The target is a PemK/MazF family toxin from a type II toxin-antitoxin system of Nocardia. Its binding site spans strands, loops and helices, mixing aromatic and aliphatic side chains with charged ones. The binder is an antibody Fv, numbered sequentially along each chain.

Target sequence: MNHGDVYTFDRERPSRENDERTPYRVVITPGYLLPDSENWVMVAPIERFDPDRLVAVPLAEADPVQGWIRTDRITTAYRPWLSGPVGRLTDTTIAIFDDRLKAAQGID

Starting design: VH: QVQLVQSGAEVKKPGSSVKVSCKASGGTFDDYLIHWVRQAPGQGLEYLGYILPDPDLTNYNEKFKGRVTITADKSTSTAYMELSSLRSEDTAVYYCARFDDEGGGIDEDYWGQGTMVTVSS VL: DVVMTQSPLSLPVTLGQPASISCRSSQSLLYYYLNYFLYWFQQRPGQSPRRLIYKASTRDSGVPDRFSGSGSGTDFTLKISRVEAEDVGVYYCMQLLDGRLTFGQGTKLEIK

Predicted complex (target, then binder):
């Protein structure tokens, strides 16, 4: 598990018509901070619809899934509830993701 | 909406134990952390630990490790905090709290009403 | 572990004047995105704590716009632009990281 890996979040969430949520999560925490004893990882959700936000990251066709990464909606997830990896973001997408994570927090 | 209702006030002797309950209603219980925090009279907030009811994952503040036990009963949506070997310094209001996170940090926070525990000879 | 240090611990303020409360985290790491996990709570006399600010700068629903949060990295500030009588209480910064809560010592705000 490493920064830029995409996992599936296993916990059931309320479903509604036109729900923007997906089960997909992008790992933020670098792998050297994730020994096997670590139960928590920082993640960003991937949504189905364009949230019309400058800090959101559109996924490319070459990425493992489609959607928009919400760098403004990061959370800590319980690691055993993540299944996968589904795949890894391309290096180009990771570069944009890192830039937008900084922008979402007001970091230059 | 989520409500956290705690058990009533208790008076205990030094060396005994206390078990405070925190019943959750109005939402899912199993997938959210229940935190325990205390406040001695005239003092700041002090963290005791948490439980994630499924899969019964606990974490304790090292200061209280060995004296605090946090448990949950999923069938009744109730969390418990037990503090053993009570001292007069353990006199405090004990709170349970829950912080819902919908993928953007804490969206909502819920606090119990507090339980006064008095430890006296 | 992370230590959260508040300053001042006691803050007497004249009604209508500004107030400023500082919070410093012992852990200065961009890798932990500390701004996302920095919160400000208000505890009015005789009440449970209530959240004012989350993500260091985002006001909770129903919090007056005279409250503002700022800062990043290790240094965070809560400001009240014009103190009102209802603002009396104790203010806590709090960090939630890896499921754990860490509180500052609290700042008692009083009207002169």

Every structure and outcome here reflects a computed view of the interface, not a laboratory measurement.

At the start, the heavy-chain loops meet target R11, W40, T75, Y78 and W81, while light-chain CDR-L1 lies against a patch that includes target I28, M42 and I74. Each design is built on the best one so far, called the reference, and compared with it.

## Design 1: light-chain D98Q and G99M

In CDR-L3, light-chain D98 sits near the similarly charged target E38, while G99 has no steady contact. My read on D98Q with G99M is a predicted loss in affinity, so the starting design remains the reference.

The variant cannot be placed reliably on the target, so its contacts are unknown. Methionine may crowd or stiffen the loop, but the two effects cannot be separated.

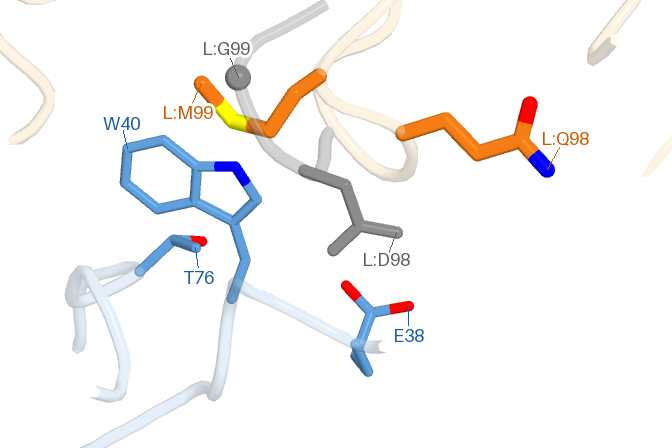
Light-chain D98Q and G99M laid onto the earlier design's pose near target E38, W40 and T76, with old side chains gray, new ones orange and target residues blue. In every panel, a dashed line is a polar contact in that particular model; the description keeps to bonds found in a majority of the models.

## Design 2: light-chain S57E and D98Q

The same substitution near target E38 is now paired with one at light-chain S57, a CDR-L2 residue with no lasting target contact. As far as predicted binding goes, the pair is beneficial, and this design becomes the reference.

Neither new residue holds a contact, though heavy-chain D31 gains packing against target R11. Glutamine plausibly relieves repulsion from E38, which would point to G99M as the problem in design 1, but S57E may also contribute.

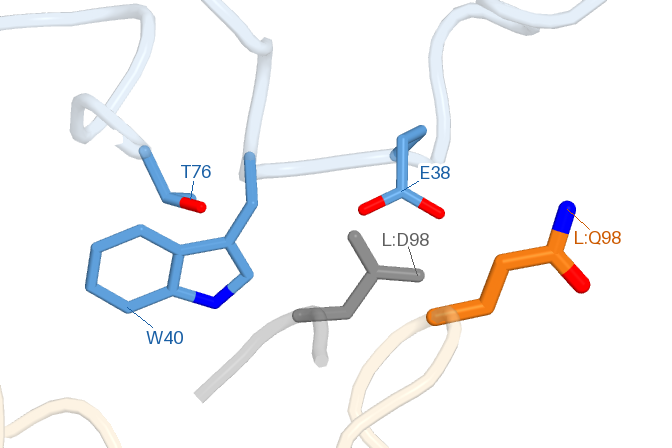
Light-chain D98Q with target E38, W40 and T76.

## Design 3: heavy-chain L52V

Heavy-chain L52, in CDR-H2, rests against target Y78 and W81. The computed outcome of L52V for target engagement is a large loss, and leucine stays.

No dependable binding arrangement emerges for the variant. Valine is also hydrophobic, but it is shorter and branches closer to the backbone, so it probably cannot fill the space against both rings.

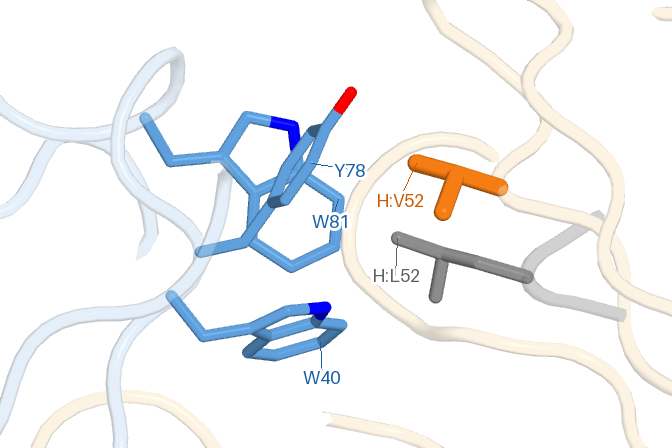
Heavy-chain L52V with target W40, Y78 and W81.

## Design 4: heavy-chain E102L

In CDR-H3, heavy-chain E102 lies against target W40. For binding to the target, E102L is predicted to be strongly beneficial, and it joins the reference.

Leucine keeps the W40 contact and also reaches target W81. A nonpolar side chain likely suits these tryptophans better than a carboxylate, which is costly to remove from water. The gain comes despite the loss of heavy-chain Y50's hydrogen bond to W40 and of light-chain packing against target H3 and D98.

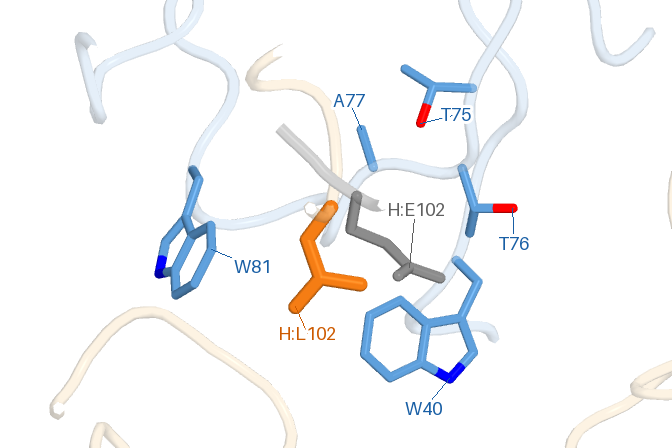
Heavy-chain E102L with target W40, T75, T76, A77 and W81.

## Design 5: heavy-chain Y50F

Heavy-chain Y50, in CDR-H2, now only grazes target W40, and Y50F removes its hydroxyl. Modelled binding by the variant trails that of the reference, so tyrosine is kept.

Phenylalanine makes the same marginal contact, leaving the loss unexplained. The hydroxyl bonds to W40 in earlier structures and may still be of some use.

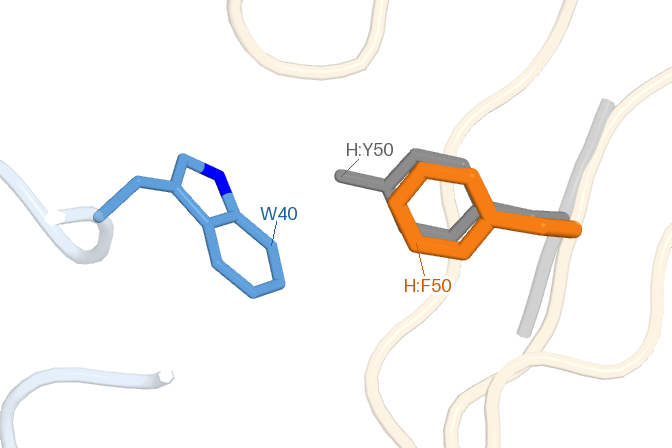
Heavy-chain Y50F beside target W40.

## Design 6: light-chain Y36W

Light-chain Y36, in CDR-L1, nestles against target M42, I74 and T75. Once Y36W is introduced, the antibody is expected to bind more weakly, and the reference is unchanged.

Tryptophan meets the same residues. Elsewhere, heavy-chain D31 gains a salt bridge to target R13, and light-chain Y32 reaches target H3. These contacts do not account for the loss, though the larger ring may fit less comfortably.

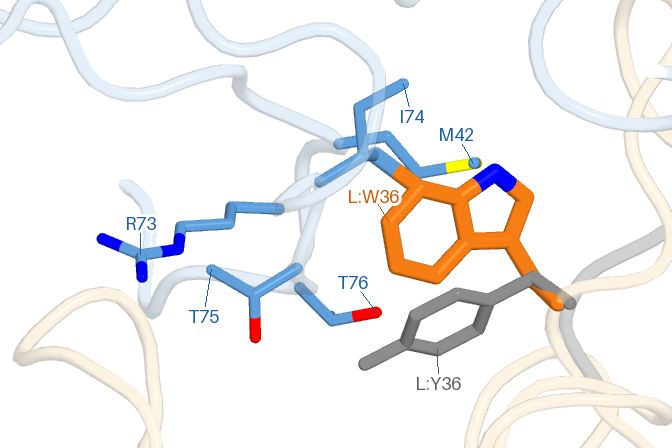
Light-chain Y36W with target M42, R73, I74, T75 and T76.

## Design 7: heavy-chain L57D

Heavy-chain L57, in CDR-H2, leans on target W40 and Y78. I read L57D as a large loss in predicted affinity, and it is set aside.

Aspartate still touches Y78 and forms hydrogen bonds to it and to target N39, but gives up W40. Heavy-chain D31 also loses its packing against target R11. The new hydrogen bonds, here and elsewhere, probably cannot repay the cost of replacing hydrophobic cover with a partly buried charge.

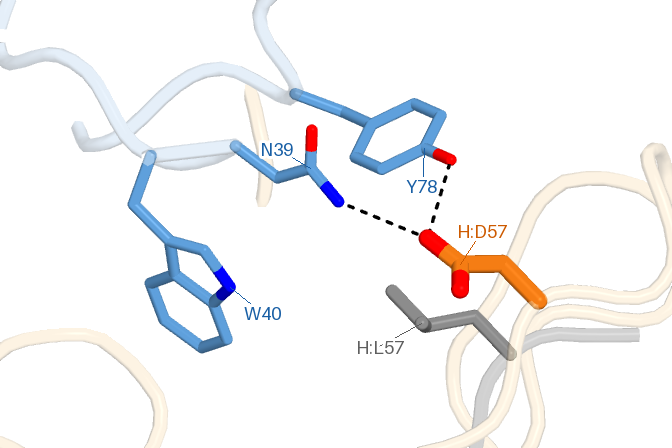
Heavy-chain L57D with target N39, W40 and Y78.

## Design 8: heavy-chain D31Y and D101G

Heavy-chain D31, in CDR-H1, contacts target R11 and W81 and forms a salt bridge with R11. Heavy-chain D101, in CDR-H3, forms another with target R13. In terms of computed binding, replacing both is detrimental, so the aspartates remain.

Y31 keeps the packing, G101 only brushes target T75, and both salt bridges disappear. Lost charge pairing likely outweighs the contacts gained elsewhere, although neither substitution can be blamed alone.

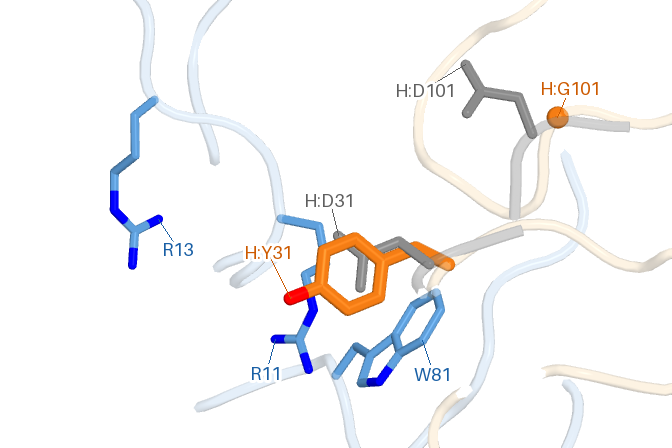
Heavy-chain D31Y and D101G with target R11, R13 and W81.

## Design 9: heavy-chain D31Y and L102P

Heavy-chain D31, the partner of target R11, changes again, now together with heavy-chain L102, which spans target W40 and W81. The predicted outcome for target engagement is a loss, and neither substitution is kept.

Tyrosine again lies against R11 and W81 without a salt bridge, while proline retains only W40. Either change could be responsible, and the restored hydrogen bond from heavy-chain Y50 to W40 apparently does not compensate.

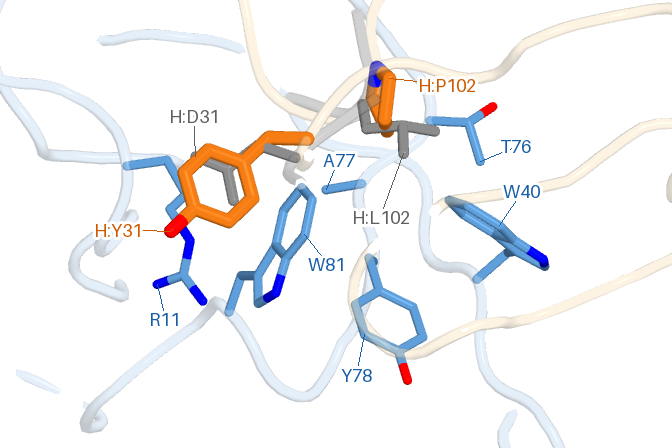
Heavy-chain D31Y and L102P with target R11, W40, Y78 and W81.

## Design 10: light-chain Y32L

In CDR-L1, light-chain Y32 sits against target P30. For binding to the target, Y32L is modelled as harmful, so the reference stands.

Leucine touches target I28 and T29 as well as P30, and heavy-chain D101 gains a hydrogen bond to target T75. Broader contact is therefore no guarantee of improvement. Aromatic rings often stack well on proline, which may favor tyrosine here.

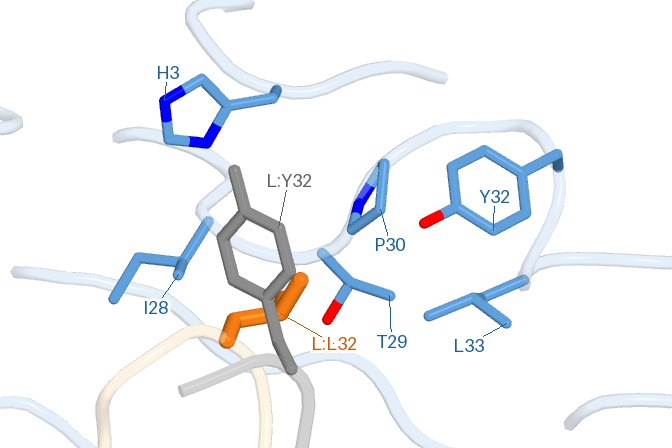
Light-chain Y32L with target H3, I28, T29 and P30.

## Design 11: heavy-chain L102P and light-chain Y36P

Prolines replace heavy-chain L102, which contacts target W40 and W81, and light-chain Y36, which contacts target M42, I74 and T75. Predicted binding falls short of the reference's, and both substitutions are dropped.

This time P102 reaches both tryptophans, but P36 keeps only M42, and light-chain L34 loses its own M42 contact. Thinner CDR-L1 packing is a plausible cause, though either proline could also strain its loop.

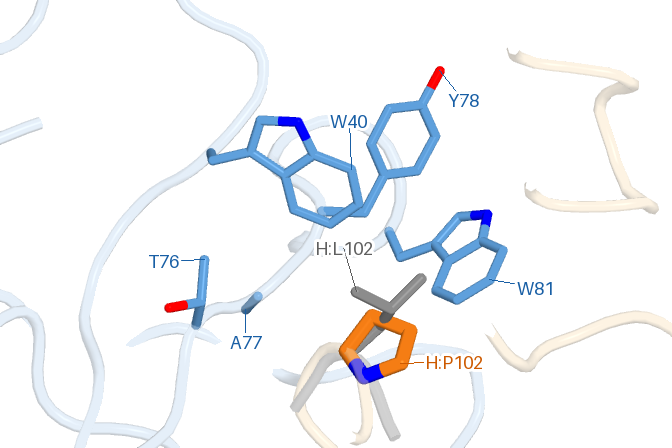
Heavy-chain L102P with target W40, T76, A77, Y78 and W81.

## Design 12: heavy-chain G105Y

Heavy-chain G105, in CDR-H3, has no side chain and no consistent target contact. With G105Y in place, the antibody becomes a tighter predicted binder and the new reference.

Tyrosine settles against target R21, P45, E47 and R73 and hydrogen-bonds to E47. Heavy-chain D101 also gains a hydrogen bond to target T75. The benefit likely comes from covering additional surface, with the ring suiting proline and the long arginine side chains, and the hydroxyl suiting the carboxylate.

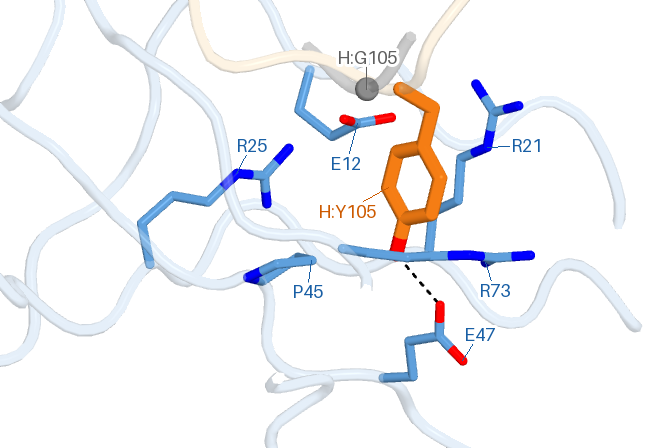
Heavy-chain G105Y with target R21, P45, E47 and R73.

## Design 13: light-chain F37Y

Light-chain F37, in CDR-L1, presses against target M42, and F37Y adds a hydroxyl to its ring. My reading of the prediction is a loss in affinity, so phenylalanine stays.

Tyrosine merely skims target M42 and T76. Neighboring light-chain residues gain contacts, but light-chain N35 loses its backbone hydrogen bond to target Q105. The hydroxyl may be hard to accommodate beside methionine, shifting the ring and its loop.

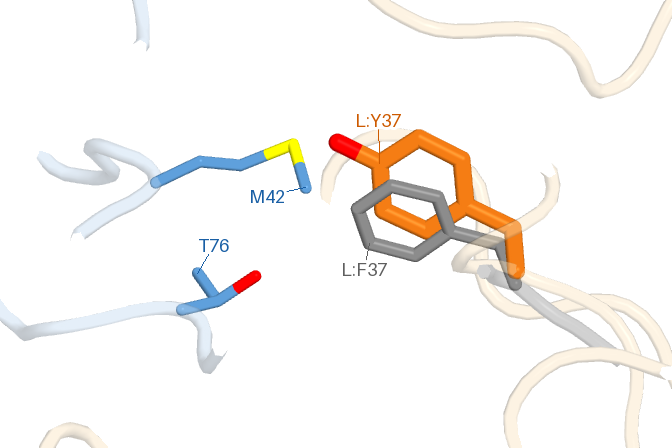
Light-chain F37Y with target M42 and T76.

## Design 14: heavy-chain D30V

Heavy-chain D30, in CDR-H1, makes only glancing contact with target R11 and W81. As far as modelled binding goes, D30V is about neutral, and it is not carried forward.

Valine stays just as peripheral, while light-chain K55 trades a hydrogen bond to the backbone of target I74 for one to that of D72. Position 30 probably lies too near the edge of the interface for this change to matter.

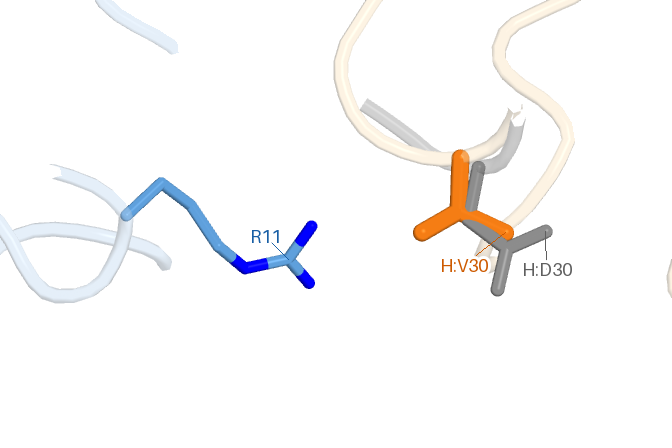
Heavy-chain D30V near target R11.

## What this target wants from a binder

The best overall is design 12, which carries light-chain S57E and D98Q and heavy-chain E102L and G105Y. It is predicted to bind far better than the start, and its interface is modelled with confidence.

Final design: VH: QVQLVQSGAEVKKPGSSVKVSCKASGGTFDDYLIHWVRQAPGQGLEYLGYILPDPDLTNYNEKFKGRVTITADKSTSTAYMELSSLRSEDTAVYYCARFDDLGGYIDEDYWGQGTMVTVSS VL: DVVMTQSPLSLPVTLGQPASISCRSSQSLLYYYLNYFLYWFQQRPGQSPRRLIYKAETRDSGVPDRFSGSGSGTDFTLKISRVEAEDVGVYYCMQLLQGRLTFGQGTKLEIK

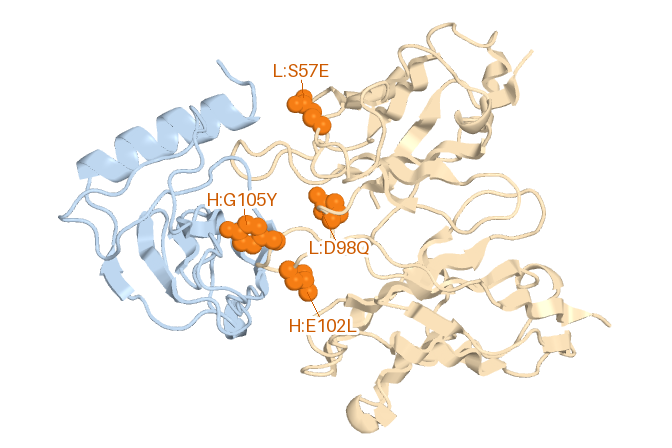
The whole final complex, with the target pale blue, the binder pale orange and side chains that differ from the start as orange spheres.

The predictions favor hydrophobic side chains with enough reach over target W40, Y78 and W81, supplied by leucines at heavy-chain 52, 57 and 102. They also favor tyrosine at heavy-chain 105, offering a ring and a hydrogen bond to the patch around target P45 and E47. Aspartates at heavy-chain 31 and 54 pair with target R11, and heavy-chain D101 bonds to target T75, though none of these is tested alone.

Across target P30, M42 and I74, the preferred light-chain residues are the existing aromatics: tyrosine at 32 and 36 and phenylalanine at 37. A neutral residue at light-chain 98 may help near target E38, although that gain is seen only alongside S57E.

The predictions argue most strongly against an acidic residue at heavy-chain 57 or 102 and a shorter side chain at heavy-chain 52. They also disfavor the combinations that remove salt bridges or introduce loop prolines, and even conservative aromatic swaps at heavy-chain 50 and light-chain 36 and 37.